# Binding surfaces of a probable addiction module antidote protein

The target was a probable addiction module antidote protein from Gammaproteobacteria.

Target sequence: MVEESVTFSRYDTADYLRDERDIQAYLEAALEDGDPAMIALALGNIARARNISQLARETHMSREGVYKALSGRGNPSFATIAKLASALGYRITLEQKQT

Starting minibinder sequence: MKHFKELDKFVKKYKKLMAEAEKKDLSPAERMRIAAQMLKEAREVVKKEPEVSAEEMLKAAKDVLEEYKDVLSNNKILVILREVEKLYQ

All structures, and all judgments of whether binding rose, fell or held steady, were computed rather than measured.

## Helix 2 and the target helix around Glu32

In round 1, the predicted effect of Arg33→Asn + Lys40→His + Leu81→Gln on binding was a large reduction. Binder Arg33, in helix 2, had formed a salt bridge with target Glu32, which short, neutral asparagine could not replace. Lys40 had only grazed target Asp33, while Leu81, in helix 4, had rested on target Val2. No reliable bound structure emerged, and the starting design remained the parent sequence.

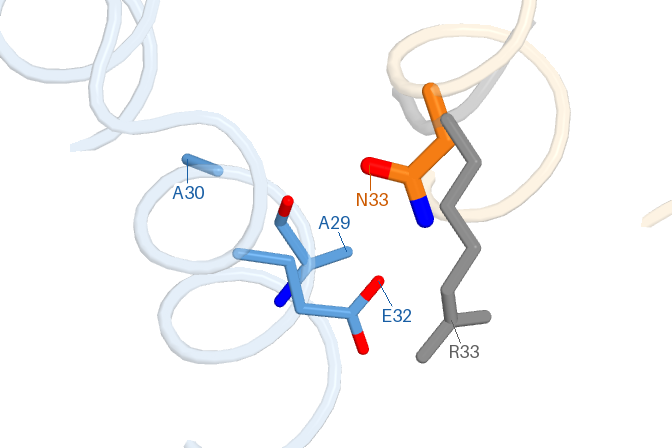
Arg33→Asn, overlaid on the parent's pose near target Ala29, Ala30 and Glu32, with the old side chain gray, the new one orange and target residues blue. In every panel, a dashed line is a polar contact in that particular model; the text counts only contacts that most of the models share.

Round 2, Ala29→Leu + Arg33→Ile, was predicted to make the binder stick far less tightly. Again the model could not place it with confidence. Leucine may have been too large where binder Ala29 had met target Ala25, but both rejected variants had also given up the Arg33 salt bridge.

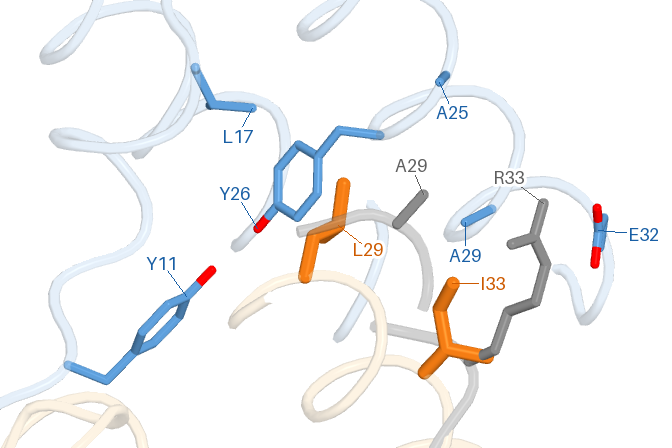
Ala29→Leu + Arg33→Ile, overlaid on the parent's pose near target Ala25, Tyr26, Ala29 and Glu32.

## Helix 3 and the start of helix 4

For Met18→Ala + Glu66→Lys + Lys76→Ala in round 3, the computed verdict was favorable. Binder position 18, in helix 1, had no lasting target contact before or after, and position 66, in helix 3, lost its contact with target Thr7. Lys76, in helix 4, had hydrogen-bonded to target Thr13 and lain against target Leu41; alanine merely brushed that leucine. Removing a charge from beside a hydrophobic residue may have helped, as may a new backbone hydrogen bond between binder Lys69 and target Arg10. This variant became the parent sequence.

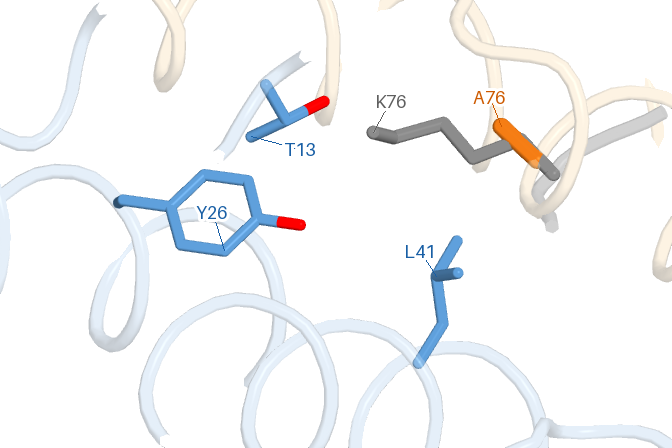
Lys76→Ala beside target Thr13, Tyr26 and Leu41.

When round 4 introduced Lys66→Glu + Ala76→Lys, the model predicted much looser binding. It found no dependable pose, and the parent sequence stayed. These reversals left only Ala18 from round 3, suggesting that the earlier gain needed the change at 66, at 76, or both.

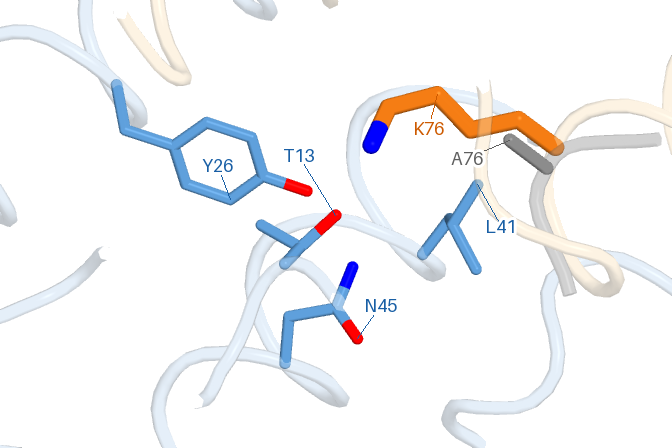
Ala76→Lys near target Thr13, Tyr26, Leu41 and Asn45.

## Along helices 2 and 4

Round 5 brought Pro28→Leu + Lys62→Arg + Lys69→Tyr, and the computed call was greatly weakened binding. Binder Pro28, in helix 2, had nestled against target Tyr16, Leu17 and Tyr26, a site that may suit a compact ring. Lys62, in helix 3, had made no persistent contact, whereas Lys69, in the following loop, had touched target Phe8 and bonded through its backbone to target Ser9 and Arg10. With no trustworthy pose, the cause remained uncertain, and the variant was dropped.

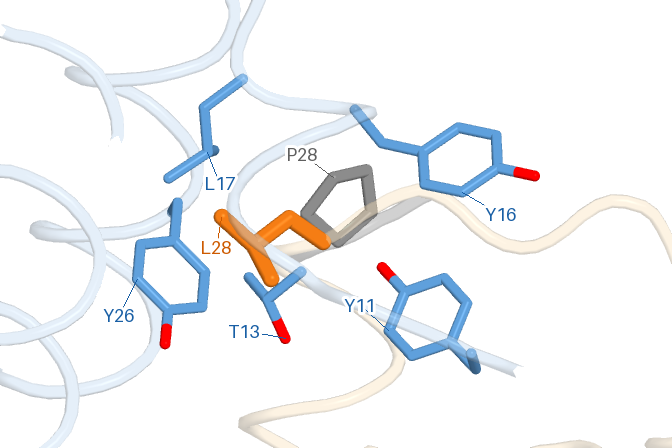
Pro28→Leu, overlaid on the parent's pose among target Tyr16, Leu17 and Tyr26.

In round 6, Ala36→Lys + Asn75→Asp + Arg82→Asn left the design a stronger predicted binder. Binder Ala36 had touched only target Met38. Lysine also lay along target Ala29, Ala30 and Asp33, hydrogen-bonded to the Ala29 backbone and formed a salt bridge with target Glu32. Its hydrocarbon stem and charged tip suited this partly hydrophobic, partly acidic surface.

In helix 4, Asp75 kept the contacts with target Leu41 and Asn45, and Asn82 stayed against target Arg73, probably relieving repulsion between arginines. The substitutions could not be credited separately, and all entered the parent sequence.

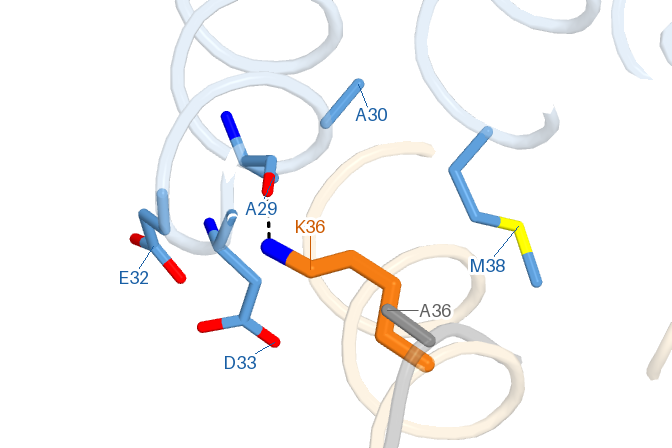
Ala36→Lys among target Ala29, Ala30, Glu32, Asp33 and Met38.

The effect of Lys36→Thr + Asp75→Asn in round 7, judged against the new parent sequence, was a reduction in predicted binding. Binder Thr36 still touched target Asp33 and Met38 but lost the hydrogen bond and salt bridge, while position 75 kept its partners. This pointed toward the lysine's reach and charge, though the lost negative charge at 75 could also have mattered. Lys36 and Asp75 stayed.

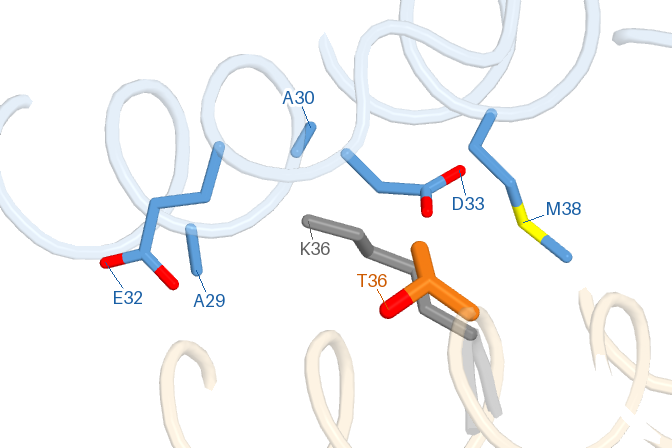
Lys36→Thr beside target Ala29, Glu32, Asp33 and Met38.

Put simply, round 8's Gln37→Ser + Ser53→Thr + Asn82→Arg made the modelled binder hold less tightly. Binder positions 37, in helix 2, and 53, in a loop, had no stable target contacts in either form. The restored Arg82 lost touch with target Arg73, as did binder Leu78, and binder Val79 left target Met38 and Gly72. Repulsion between like charges may have loosened helix 4. The variant was set aside.

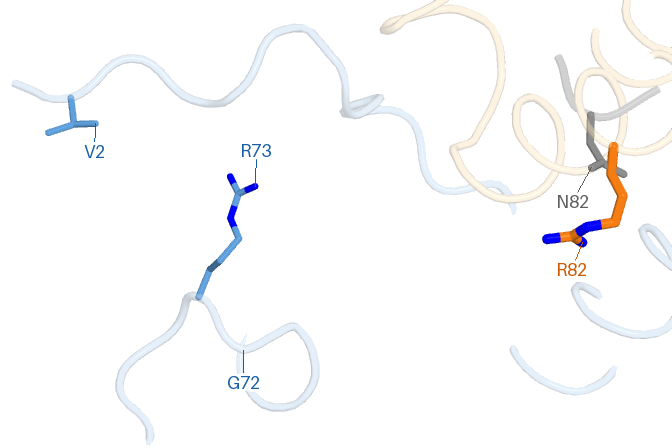
Asn82→Arg near target Val2, Gly72 and Arg73.

Looking at Arg31→Gln + Leu39→Pro + Lys62→Arg in round 9, the predicted verdict was strongly unfavorable. Binder Gln31 added a hydrogen bond to target Tyr11, which Arg31 had already touched, and position 62 only skimmed the target's N-terminus before and after. Pro39 lost most of leucine's contact with target Met38, and the salt bridge from binder Arg43 to target Asp35 disappeared. Proline lacks the amide hydrogen a helix needs, so distortion of helix 2 was a likely cause. Nothing was carried forward.

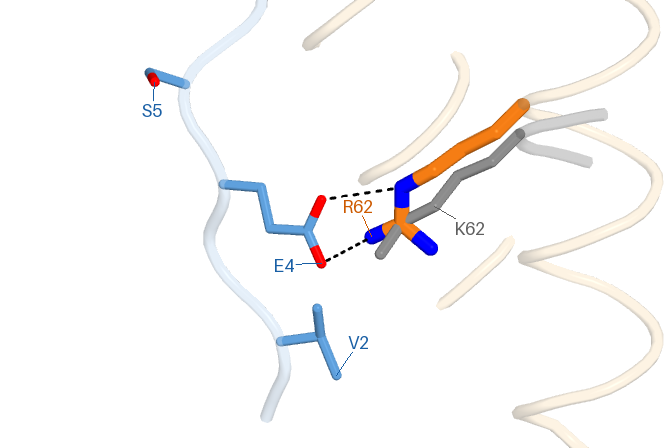
Lys62→Arg near target Val2, Glu4 and Ser5.

With Leu78→Gln + Leu81→Glu + Glu85→Arg, all in helix 4, round 10 gave looser computed binding. Binder Gln78 stayed against target Arg73 and added a hydrogen bond, while positions 81 and 85 had no sustained target contact before or after. Elsewhere, binder Lys36 slipped off target Asp33. The contacts did not clearly explain the decline, and both leucines and Glu85 were retained.

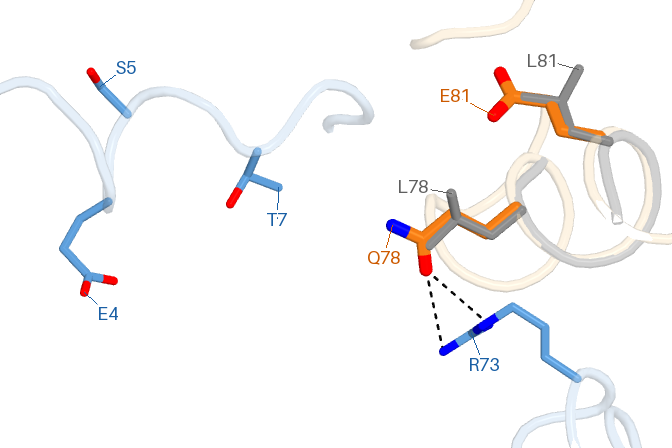
Leu78→Gln + Leu81→Glu near target Glu4, Ser5, Thr7 and Arg73.

Round 11 tested Met32→Arg + Arg33→Pro + Asp75→Glu, and the predicted call was sharply weakened binding. Binder Met32 had occupied a hydrophobic patch formed by target Tyr26, Ala29, Ala30, Met38 and Ala42, where burying a charge would be costly. Proline removed the salt bridge to target Glu32 and probably strained helix 2, while glutamate lengthened the side chain facing target Leu41 and Asn45. No credible complex was found, and the variant was discarded.

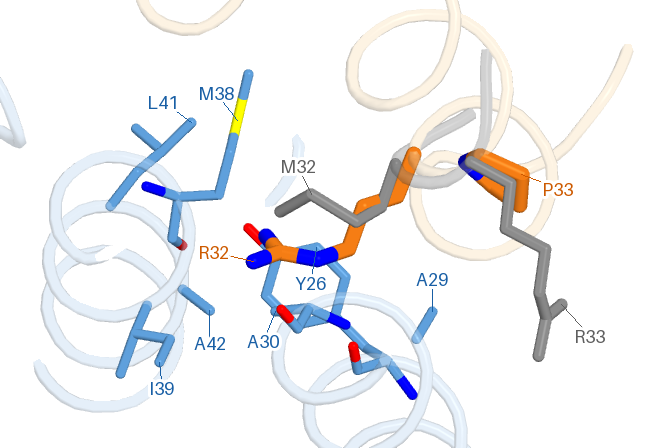
Met32→Arg + Arg33→Pro, overlaid on the parent's pose near target Tyr26, Ala29, Ala30, Met38 and Ala42.

In round 12, Arg31→Gln + Lys62→Tyr + Asn82→Phe left a much weaker predicted binder. Yet each new side chain gained contacts: Gln31 hydrogen-bonded to target Tyr11, Tyr62 met target Phe8, and Phe82 reached target Val2 and Glu4 as well as Arg73. However, binder Lys69 lost its backbone hydrogen bond to target Arg10, perhaps a sign that the loop had shifted. The extra contacts had not meant a better design, and the parent sequence stood.

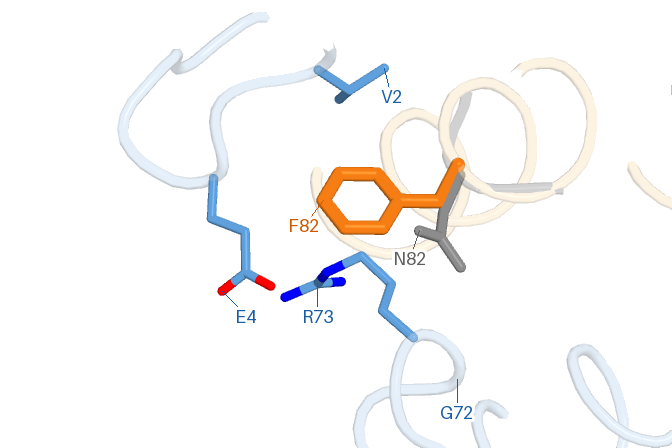
Asn82→Phe among target Val2, Glu4, Gly72 and Arg73.

## The loop between helices 3 and 4 and its neighbors

The computed effect of round 13's Lys36→Arg + Tyr68→Arg + Leu72→Tyr was a reduction in binding. Binder Arg36 kept the hydrogen bond to target Ala29 and formed salt bridges with both Glu32 and Asp33 of the target. Position 68, in helix 3, lost its faint contact with target Ser9, while loop residue 72 kept its backbone bond to that serine. The bond between binder Lys69 and target Arg10 vanished again, as did binder Val79's contact with target Met38. Those losses may have outweighed the added salt bridge, and the variant was not kept.

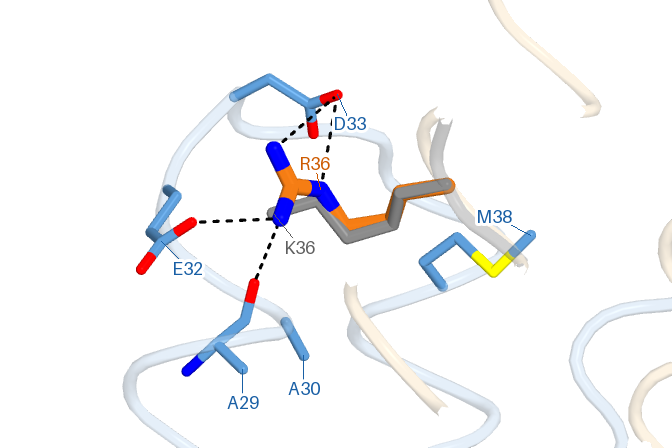
Lys36→Arg among target Ala29, Ala30, Glu32, Asp33 and Met38.

Round 14, Arg31→Asn + Leu72→Lys + Glu85→Asp, was predicted to make the binder stick far more weakly. Binder Arg31 had lain against target Tyr11, Leu72 had bonded to target Ser9 through its backbone, and Glu85 had lacked a regular partner. Asparagine may have been too short to cover the tyrosine, or leucine may have supported the loop's shape. The pose was too uncertain to tell, and the parent sequence was unchanged.

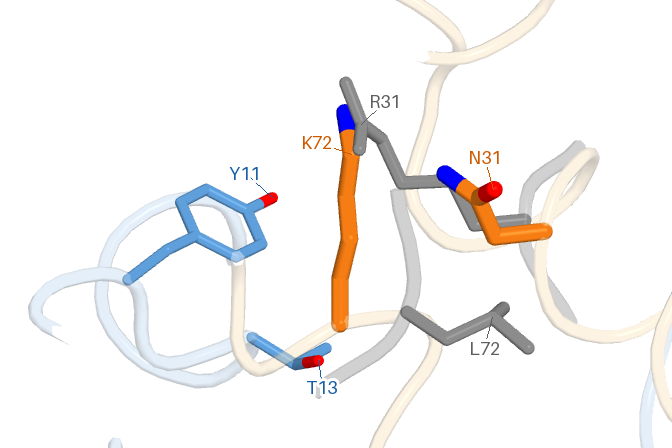
Arg31→Asn + Leu72→Lys near target Tyr11 and Thr13.

For Ala35→Thr + Asp75→Arg + Ala76→Arg in round 15, the modelled verdict was heavily unfavorable. Binder Ala35 and Ala76 had lightly touched target Met38 and Leu41, respectively, and Asp75 had hydrogen-bonded to target Asn45. The new arginines brought bulk and positive charge near target Arg48. As in round 4, a long basic residue at 76 coincided with the loss of any convincing pose, and the variant was rejected.

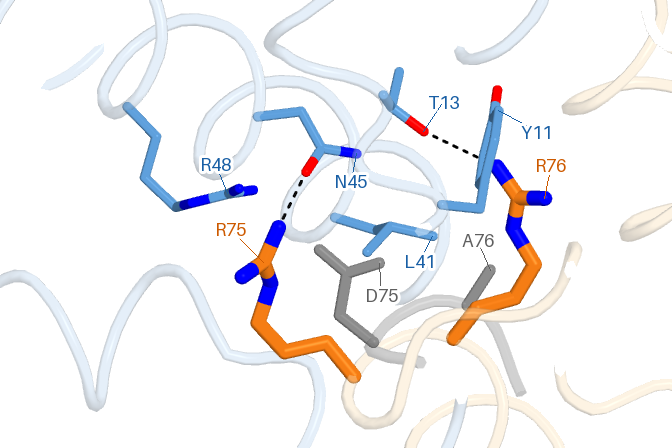
Asp75→Arg + Ala76→Arg near target Thr13, Leu41, Asn45 and Arg48.

When round 16 introduced Lys69→Glu + Ser73→Asp, both in the loop, predicted binding tightened. Binder Glu69 preserved the backbone bonds to target Ser9 and Arg10. Ser73 had touched target Tyr11 and hydrogen-bonded to target Thr13; aspartate kept both interactions, pressed against Thr13 and also bonded to target Asn45. Binder Asp75 left target Leu41 and Asn45 for a hydrogen bond with target Tyr67 and a salt bridge with target Arg73. This wider polar network plausibly explained the gain, and the pair joined the parent sequence.

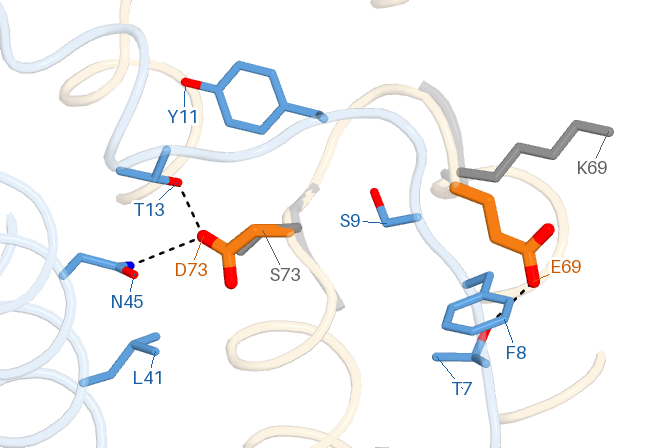
Lys69→Glu + Ser73→Asp near target Ser9, Tyr11, Thr13 and Asn45.

Round 17 made Glu69→Ala + Asp73→Gly + Asn82→Arg, and the computed call was greatly weakened binding. Binder Ala69 kept its bond to target Ser9 but lost the one to target Arg10. Gly73, with no side chain, gave up the bonds to target Thr13 and Asn45 and only grazed target Ser9 and Tyr11. Arg82 scarcely reached target Arg73, and binder Asp75 lost both new partners. The network appeared to have unraveled, and the variant was dropped.

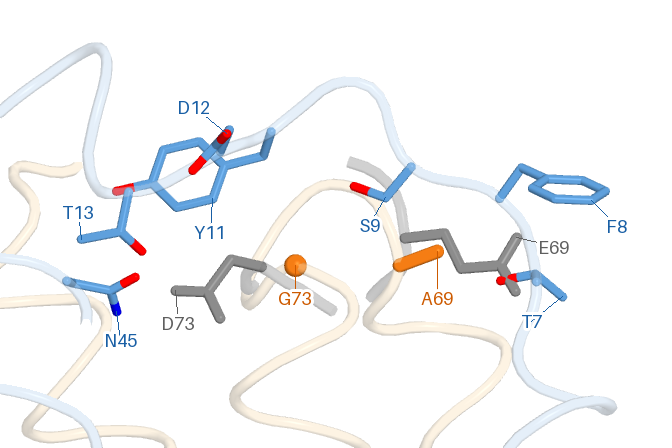
Glu69→Ala + Asp73→Gly near target Ser9, Tyr11, Thr13 and Asn45.

## The interface as a whole

The best design came from round 16, with a confidently modelled interface and far better predicted binding than the start. It carried Met18→Ala + Ala36→Lys + Glu66→Lys + Lys69→Glu + Ser73→Asp + Asn75→Asp + Lys76→Ala + Arg82→Asn.

Final sequence: MKHFKELDKFVKKYKKLAAEAEKKDLSPAERMRIAKQMLKEAREVVKKEPEVSAEEMLKAAKDVLKEYEDVLDNDAILVILNEVEKLYQ

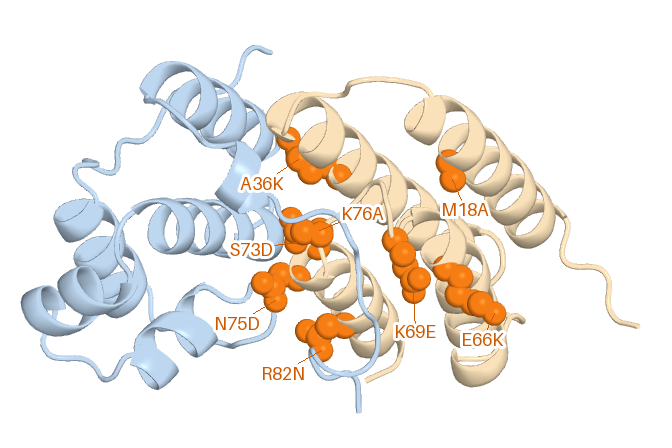
The whole final complex, with the target pale blue, the binder pale orange and side chains that differ from the start as orange spheres.

Because substitutions were always tested together, preferences at single positions remained inferences. On binder helix 2, the predictions favored hydrophobic Pro28, Met32 and Leu39 against the target surface around Tyr26 and Met38. They favored long, positive side chains at 33, 36 and 43, facing target Glu32, Asp33 and Asp35.

In the binder's loop, they favored backbone bonds from positions 69 and 72 to target Ser9 and Arg10, an acidic Asp70 beside that arginine, and a short hydrogen-bond acceptor at 73 for target Thr13 and Asn45. On binder helix 4, they favored aspartate at 75 for target Tyr67 and Arg73, a small residue at 76, hydrophobic Leu78 and Val79, and neutral asparagine at 82.

The predictions argued against proline in the middle of helix 2, charge at 32, loss of arginine at 33, basic residues at 75, 76 or 82, and added contacts that came at the expense of the loop's backbone bonds.